Side-chain variants of a minibinder against bacterial mannose-6-phosphate isomerase

A histidine in a loop of the target, a bacterial mannose-6-phosphate isomerase, marks the site examined here: acidic residues from separate helices of an 80-residue minibinder converge on it. Around it lie further loop histidines and strands bearing a mixture of charged and hydrophobic side chains. Every structure and outcome below reflects how a predictive model sees the interface, and none comes from an experiment.

Target sequence: MQRVVVANQARFAAEKMQKVPLFESGRFFCDLYCLAPGQSQRVHSHAESDKVYYVLSGRATIQVGGEVDEVDAGIAVLAPAGLAHGVDNRTAGPVTLLVFMAPRPEHG

Starting binder sequence: MTLYERVKADVEVYADDVGDEASPRDVADEVRVIAAEHGVTDERIFRALLAVGLEMARRENIREEARRRGEDPESALAAQ

Folding the sequences together gives this model.
């Protein structure tokens, strides 16, 4: 059984948000996003992959399509393939999210 | 800064932010969005920006794959 204590994996850097790989698979990504105050992953889209954000700690500002919401810990958000999405930490404390994408993007 | 240099900088930020999350199609789609946001209408300028975006995404994918394996990303990139 592969397992990890996700909370112990968090790391932060002043220059940008951090992504911590949790599990390796050719079929999907499973990462921990770590956003210090004011950090974000800019709005973007994936044509053929769905993304799920699960807020583990703090309060994330999440956009999916034309909707923007403040998402507390314990809430999961689906960003379906083709929809614009992004995440921002507008709070004074750290934000962590469990994030996975499926299928894993083709890289040629 | 020229218009090209400003748009290229945003393309580079995008590639750095998304890393290996973006397929070549995703990169092409986003370069089109970024170019449009800056008012780029010249096809030759767009193709130059697309080439930059695709090359940066390729390099980031190599780095991220190395990181996932616990290997040095710059060494992995140099081996290509």
């Amino acid at each position: 059984m592969q397992r990890v204590v996700v909370a112990n994996q968090a790391r932060f850097a002043a220059e940008k948000m951090q992504k911590v790989p949790l599990f390796e698979s050719g079929r999907f990504f499973c990462d921990l996003y770590c956003l210090a105050p004011g950090q974000s992953q800019r709005v973007h889209s994936h044509a053929e992959s769905d993304k799920v954000y699960y807020v583990l700690s703090g309060r994330a500002t999440i956009q999916v399509g034309g909707e923007v919401d403040e998402v507390d810990a314990g809430i999961a958000v689906l960003a379906p393939a083709g929809l614009a999405h992004g995440v921002d930490n507008r709070t004074a404390g750290p934000v962590t999210l469990l994030v996975f994408m499926a299928p894993r993007p083709e890289h040629g | 800064m020229t218009l090209y240099e400003r748009v290229k900088a945003d393309v580079e930020v995008y590639a750095d932010d998304v890393g290996d999350e973006a397929s070549p199609r995703d990169v092409a789609d986003e370069v089109r969005v970024i170019a449009a946001e800056h008012g780029v209408t010249d096809e030759r300028i767009f193709r130059a920006l697309l080439a930059v975006g695709l090359e940066m995404a390729r390099r980031e994918n190599i780095r991220e794959e190395a990181r996932r394996r616990g290997e040095d990303p710059e060494s992995a990139l140099a081996a290509q």

In the starting design, binder E21 in helix 1 and D26 in helix 2 hydrogen-bond to that histidine, target H46. Helix 1 also runs past target K19, Q41, R42 and H44, while helix 3 reaches target P21, D31 and H107. Each variant carries one mutation in the binder and is compared with the best design so far.

A22L, in the loop between helices 1 and 2, is predicted to be tolerated, with no real change. The alanine has a backbone hydrogen bond to target H107, whereas the leucine only grazes the target loops at H44 to H46 and P105 to H107. The added hydrophobic bulk seems to find nowhere to settle, and the starting design stays.

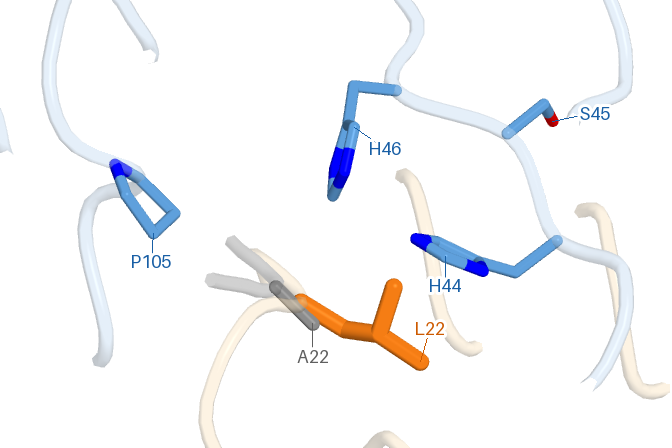
Binder A22L beside target H44, S45, H46 and P105, with the old side chain in gray, the new one in orange and target residues in blue. Here and below, any dashes link polar atoms that lie close in one sampled model; the text counts only contacts that most of the models share.

E21M, in helix 1, leaves the design about as likely to bind, by the model. The glutamate forms salt bridges with target K19 and K51 and hydrogen bonds with Y33, Q41 and H46. Methionine gives these up and lies against target K19, F29, H46 and M101, while binder D20 pairs with K19. This partly polar, partly hydrophobic pocket appears to accept either chemistry. The glutamate is retained.

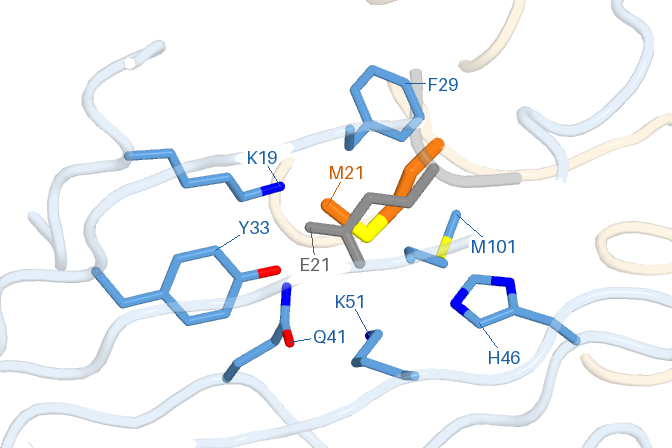
Binder E21M among target K19, F29, Y33, Q41, H46, K51 and M101.

D26L, in helix 2, gives a far poorer predicted binder and is dropped. The aspartate rests against target H46 and hydrogen-bonds both to it and to the backbone of A47. A leucine side chain is similar in shape but can make neither bond, which suggests that these polar contacts anchor helix 2. The model cannot place this variant reliably, so its new contacts are unknown.

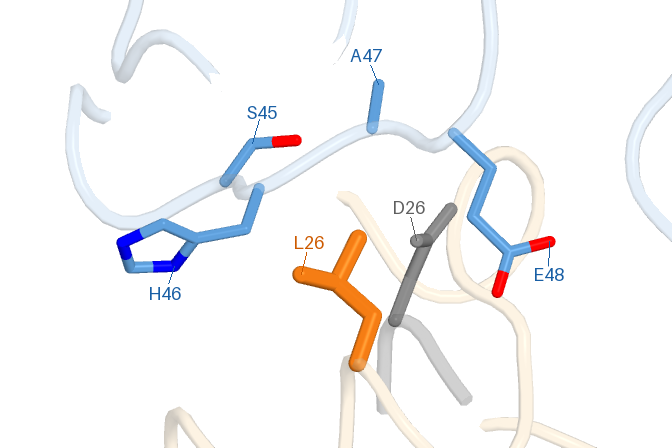
Binder D26L with target S45, H46, A47 and E48.

E30F, further along helix 2, performs much like the starting design in silico. The glutamate only skims target R42, V43 and H44, and the phenylalanine merely brushes R42. Neither side chain engages the surface, which may be why so large a chemical change matters so little. The mutation is not kept.

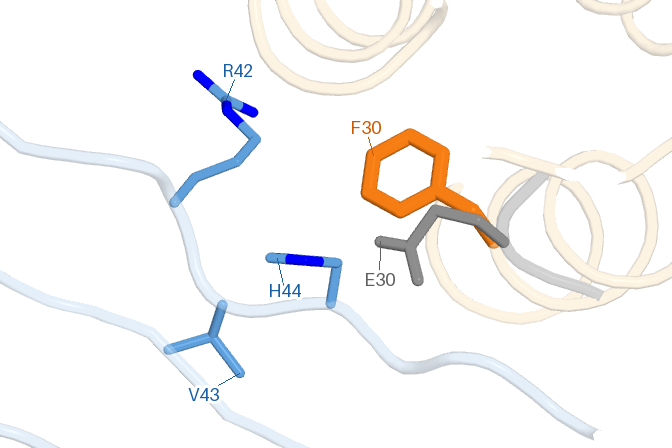
Binder E30F near target R42, V43 and H44.

R25A, near the beginning of helix 2, is neither a better nor a poorer predicted binder. The arginine leans on target A47 and forms a salt bridge with E48, while alanine keeps no consistent contact. Salt bridges open to water often contribute little, and that may be the case here. The arginine stays.

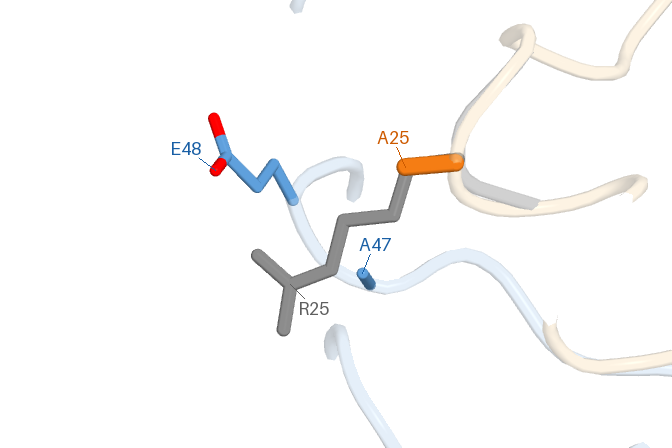
Binder R25A beside target A47 and E48.

V18D, in helix 1, underperforms in silico and is set aside. The valine sits against target H44 and has a backbone hydrogen bond to K19; the aspartate makes only glancing contact with target S40, Q41 and R42. Nearby contacts rearrange, and binder D16 loses its salt bridge to target K16. A charged group is probably a poor substitute for a nonpolar surface against the histidine.

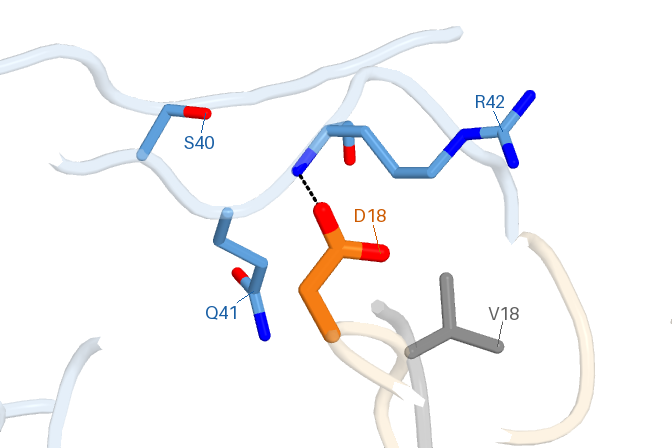
Binder V18D with target S40, Q41 and R42, the old binder superimposed on the new pose.

With D10R, earlier in helix 1, the model finds binding about as likely as before. The aspartate is only just within reach of target R42, and the arginine puts a second positive charge near it. Any repulsion is apparently too weak to matter, and the starting design remains the best so far.

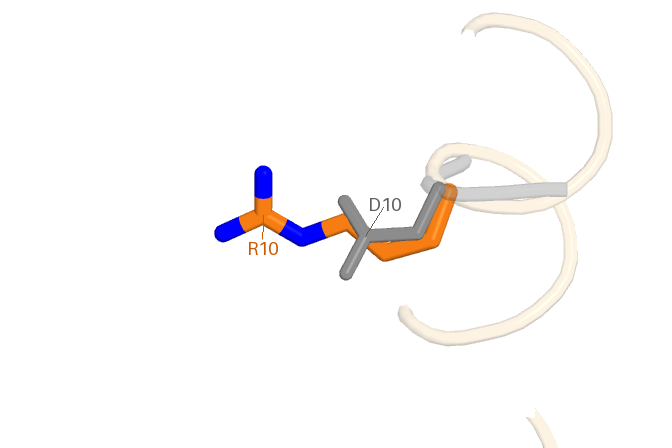
Binder D10R, with no target residue close enough to be drawn.

E30N, in helix 2, makes a far better predicted binder. Where glutamate hardly met the target, asparagine nestles against H44 and hydrogen-bonds to the backbone of S45. Its shorter, neutral amide can both donate and accept hydrogen bonds, and it seems to fit this loop as neither glutamate nor phenylalanine does. Binder Y14 also gains contact with target R42, and binder D20 with target K19, but both contacts arise in neutral variants too and are unlikely to explain the gain. E30N is carried forward.

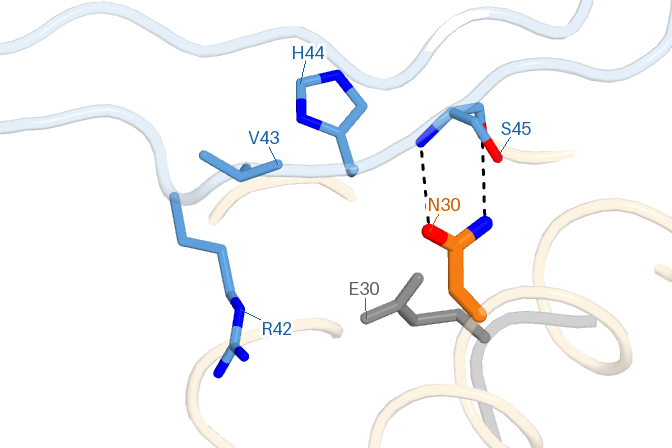
Binder E30N alongside target R42, V43, H44 and S45.

On this new background, the charge reversal R68E in helix 3 is predicted to be tolerated, without benefit. The arginine forms salt bridges with target E24 and D31. Glutamate keeps the contact with target P21 and pairs with R104 instead, though it sits near the like charge of E24. Because this patch offers both charges, one pairing may simply replace another. The arginine is retained.

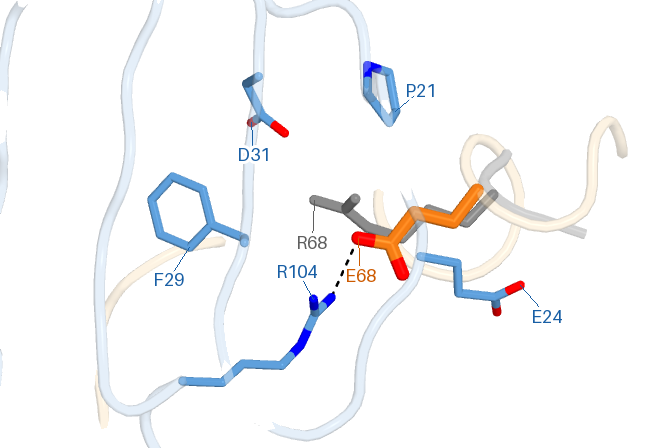
Binder R68E among target P21, E24, F29, D31 and R104.

D10S, in helix 1, comes out level with the best design so far in silico and is not adopted. The aspartate now has a backbone hydrogen bond with target R42, and serine preserves it. Together with D10R, this suggests that the charge at this position matters little.

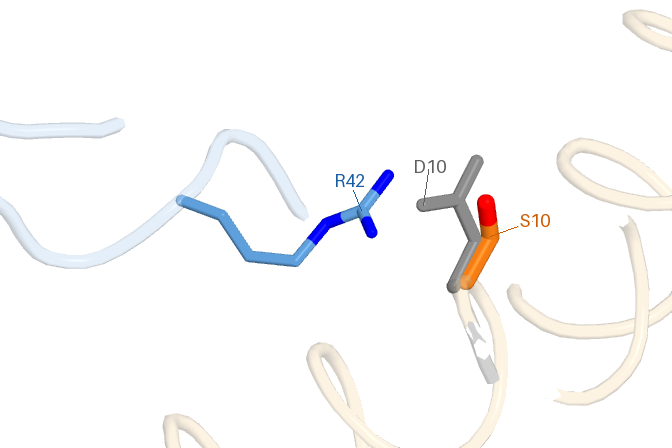
Binder D10S next to target R42.

V18A, in helix 1, is predicted to be damaging. Alanine loses the valine's contact with target H44 and only brushes K19, while binder Y14 and D17 each lose a contact with target R42. Since both a charged and a smaller replacement fare worse, the position seems to need enough nonpolar bulk to reach the histidine. Valine stays.

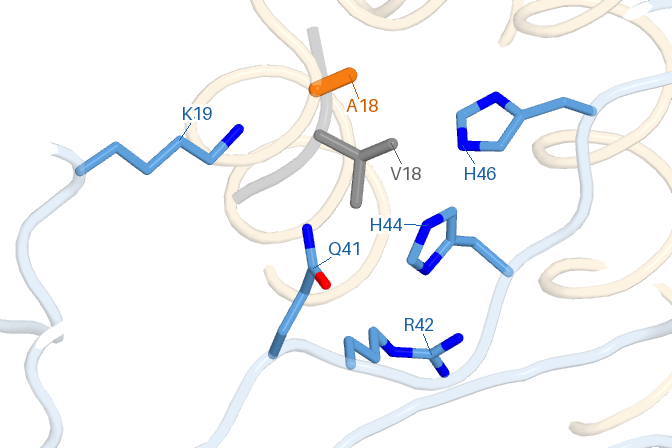
Binder V18A with target K19, Q41, R42, H44 and H46.

N30S, in helix 2, is less likely to bind, by the model. Serine lies at the fringe of target H44 and S45, with neither the asparagine's close fit against the former nor its hydrogen bond to the latter. Polarity alone appears insufficient, perhaps because serine is too short, and asparagine is kept.

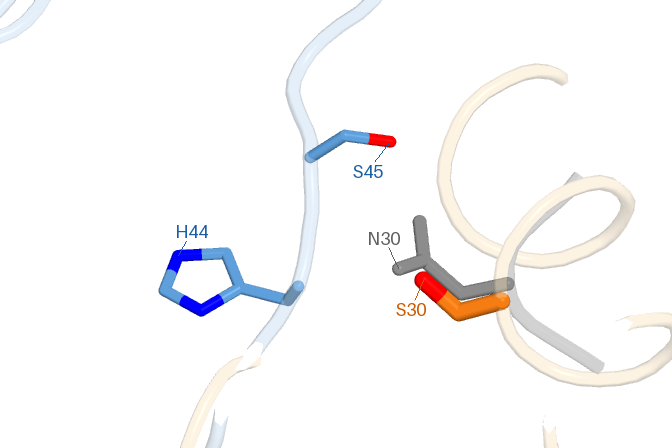
Binder N30S beside target H44 and S45.

D17Q, in helix 1, outperforms the best design so far in silico. Like aspartate, glutamine makes hydrogen bonds involving backbone atoms with target K19 and R42, but it adds others with S40 and Q41 and rests on Q41 in place of R42. The longer amide probably reaches backbone groups that the short carboxylate cannot satisfy. Nearby, binder V13 takes over from Y14 against target R42. D17Q is carried forward with E30N.

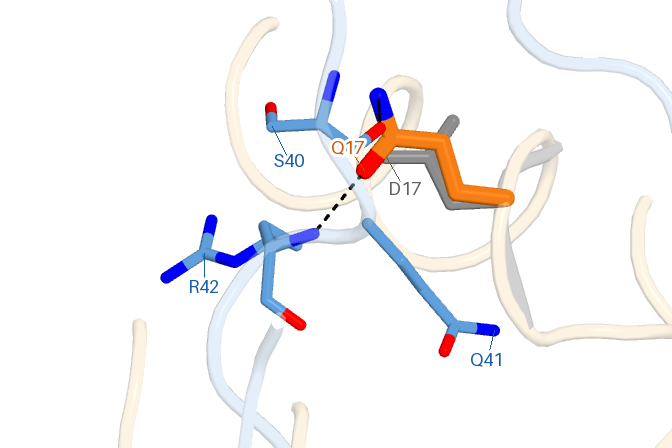
Binder D17Q alongside target S40, Q41 and R42.

A22I, in the loop after helix 1, is predicted to be severely damaging and is dropped. Alanine and isoleucine both make only faint contact around target P105 and H107, so the direct contacts do not explain the result. Elsewhere, binder V13 comes away from target R42, and binder D20 approaches the like charge of target D31. Isoleucine branches next to the backbone and may strain the loop in a way that leucine does not, although leucine was tested on a different background.

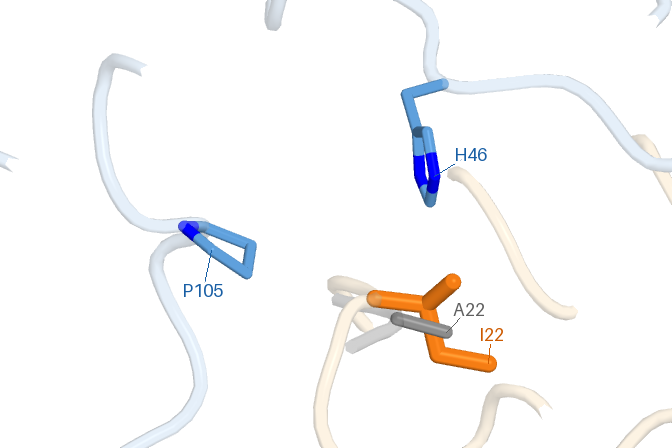
Binder A22I near target H46 and P105.

E64M, in helix 3, is predicted to be advantageous. The glutamate lies close to another negative charge, target D31, whereas methionine settles against target K19 and P21. Binder R67 also comes to rest on that proline. Relief of repulsion and new nonpolar contact may both contribute, and this variant does not separate them. E64M joins the mutations carried forward.

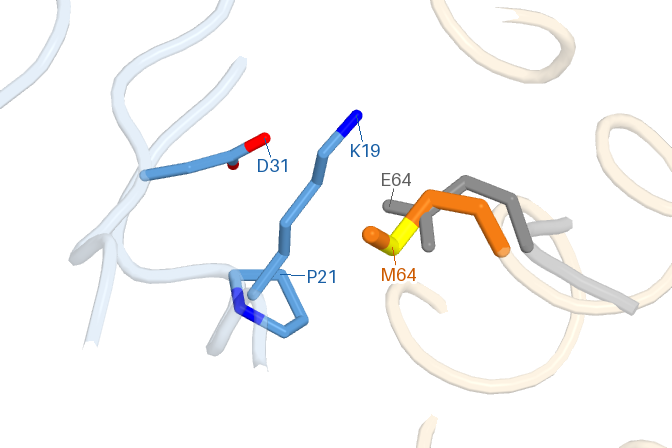
Binder E64M with target K19, P21 and D31.

V13I, in helix 1, yields an essentially equivalent predicted binder. Valine and isoleucine both lie against target R42, and although binder D20 gains a backbone hydrogen bond to target H107, the extra carbon brings no evident benefit. Valine is retained.

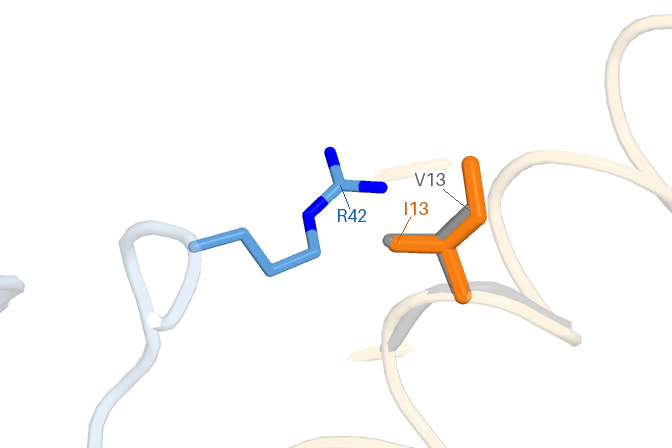
Binder V13I next to target R42.

The best design overall combines D17Q, E30N and E64M. It is a far better predicted binder than the starting design, and its interface is modelled with confidence.

Final binder sequence: MTLYERVKADVEVYADQVGDEASPRDVADNVRVIAAEHGVTDERIFRALLAVGLEMARRENIRMEARRRGEDPESALAAQ

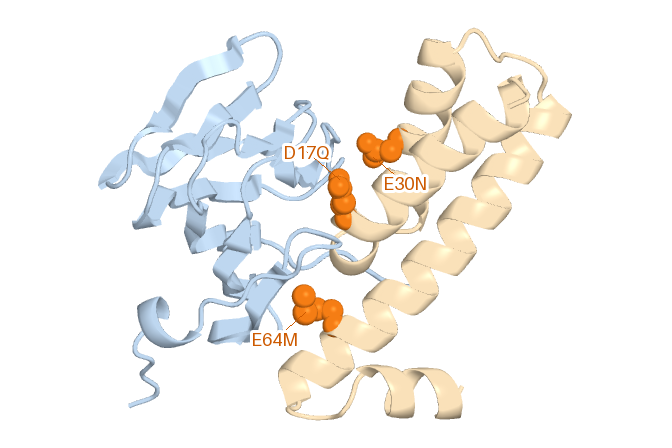
The whole final complex, with the target in pale blue, the binder in pale orange and the side chains that differ from the start as orange spheres.

Against this target, the predictions favor polar side chains of the right length along the stretch from S40 to A47, where many of the partners are backbone groups. On the binder, that means glutamine at position 17 for target S40 to R42, asparagine at 30 for target H44 and S45, and aspartate at 26 for target H46 and A47. They also favor nonpolar support from valine at 18 against target H44 and methionine at 64 against target K19 and P21. Binder position 21 occupies a mixed pocket that takes glutamate or methionine, and positions 10, 13, 25 and 68 tolerate the replacements tried. The predictions argue against leucine at 26, aspartate or alanine at 18 and isoleucine in the loop at 22, as well as glutamate, phenylalanine or serine in place of the amide at 30, and an acidic side chain at 64 beside target D31.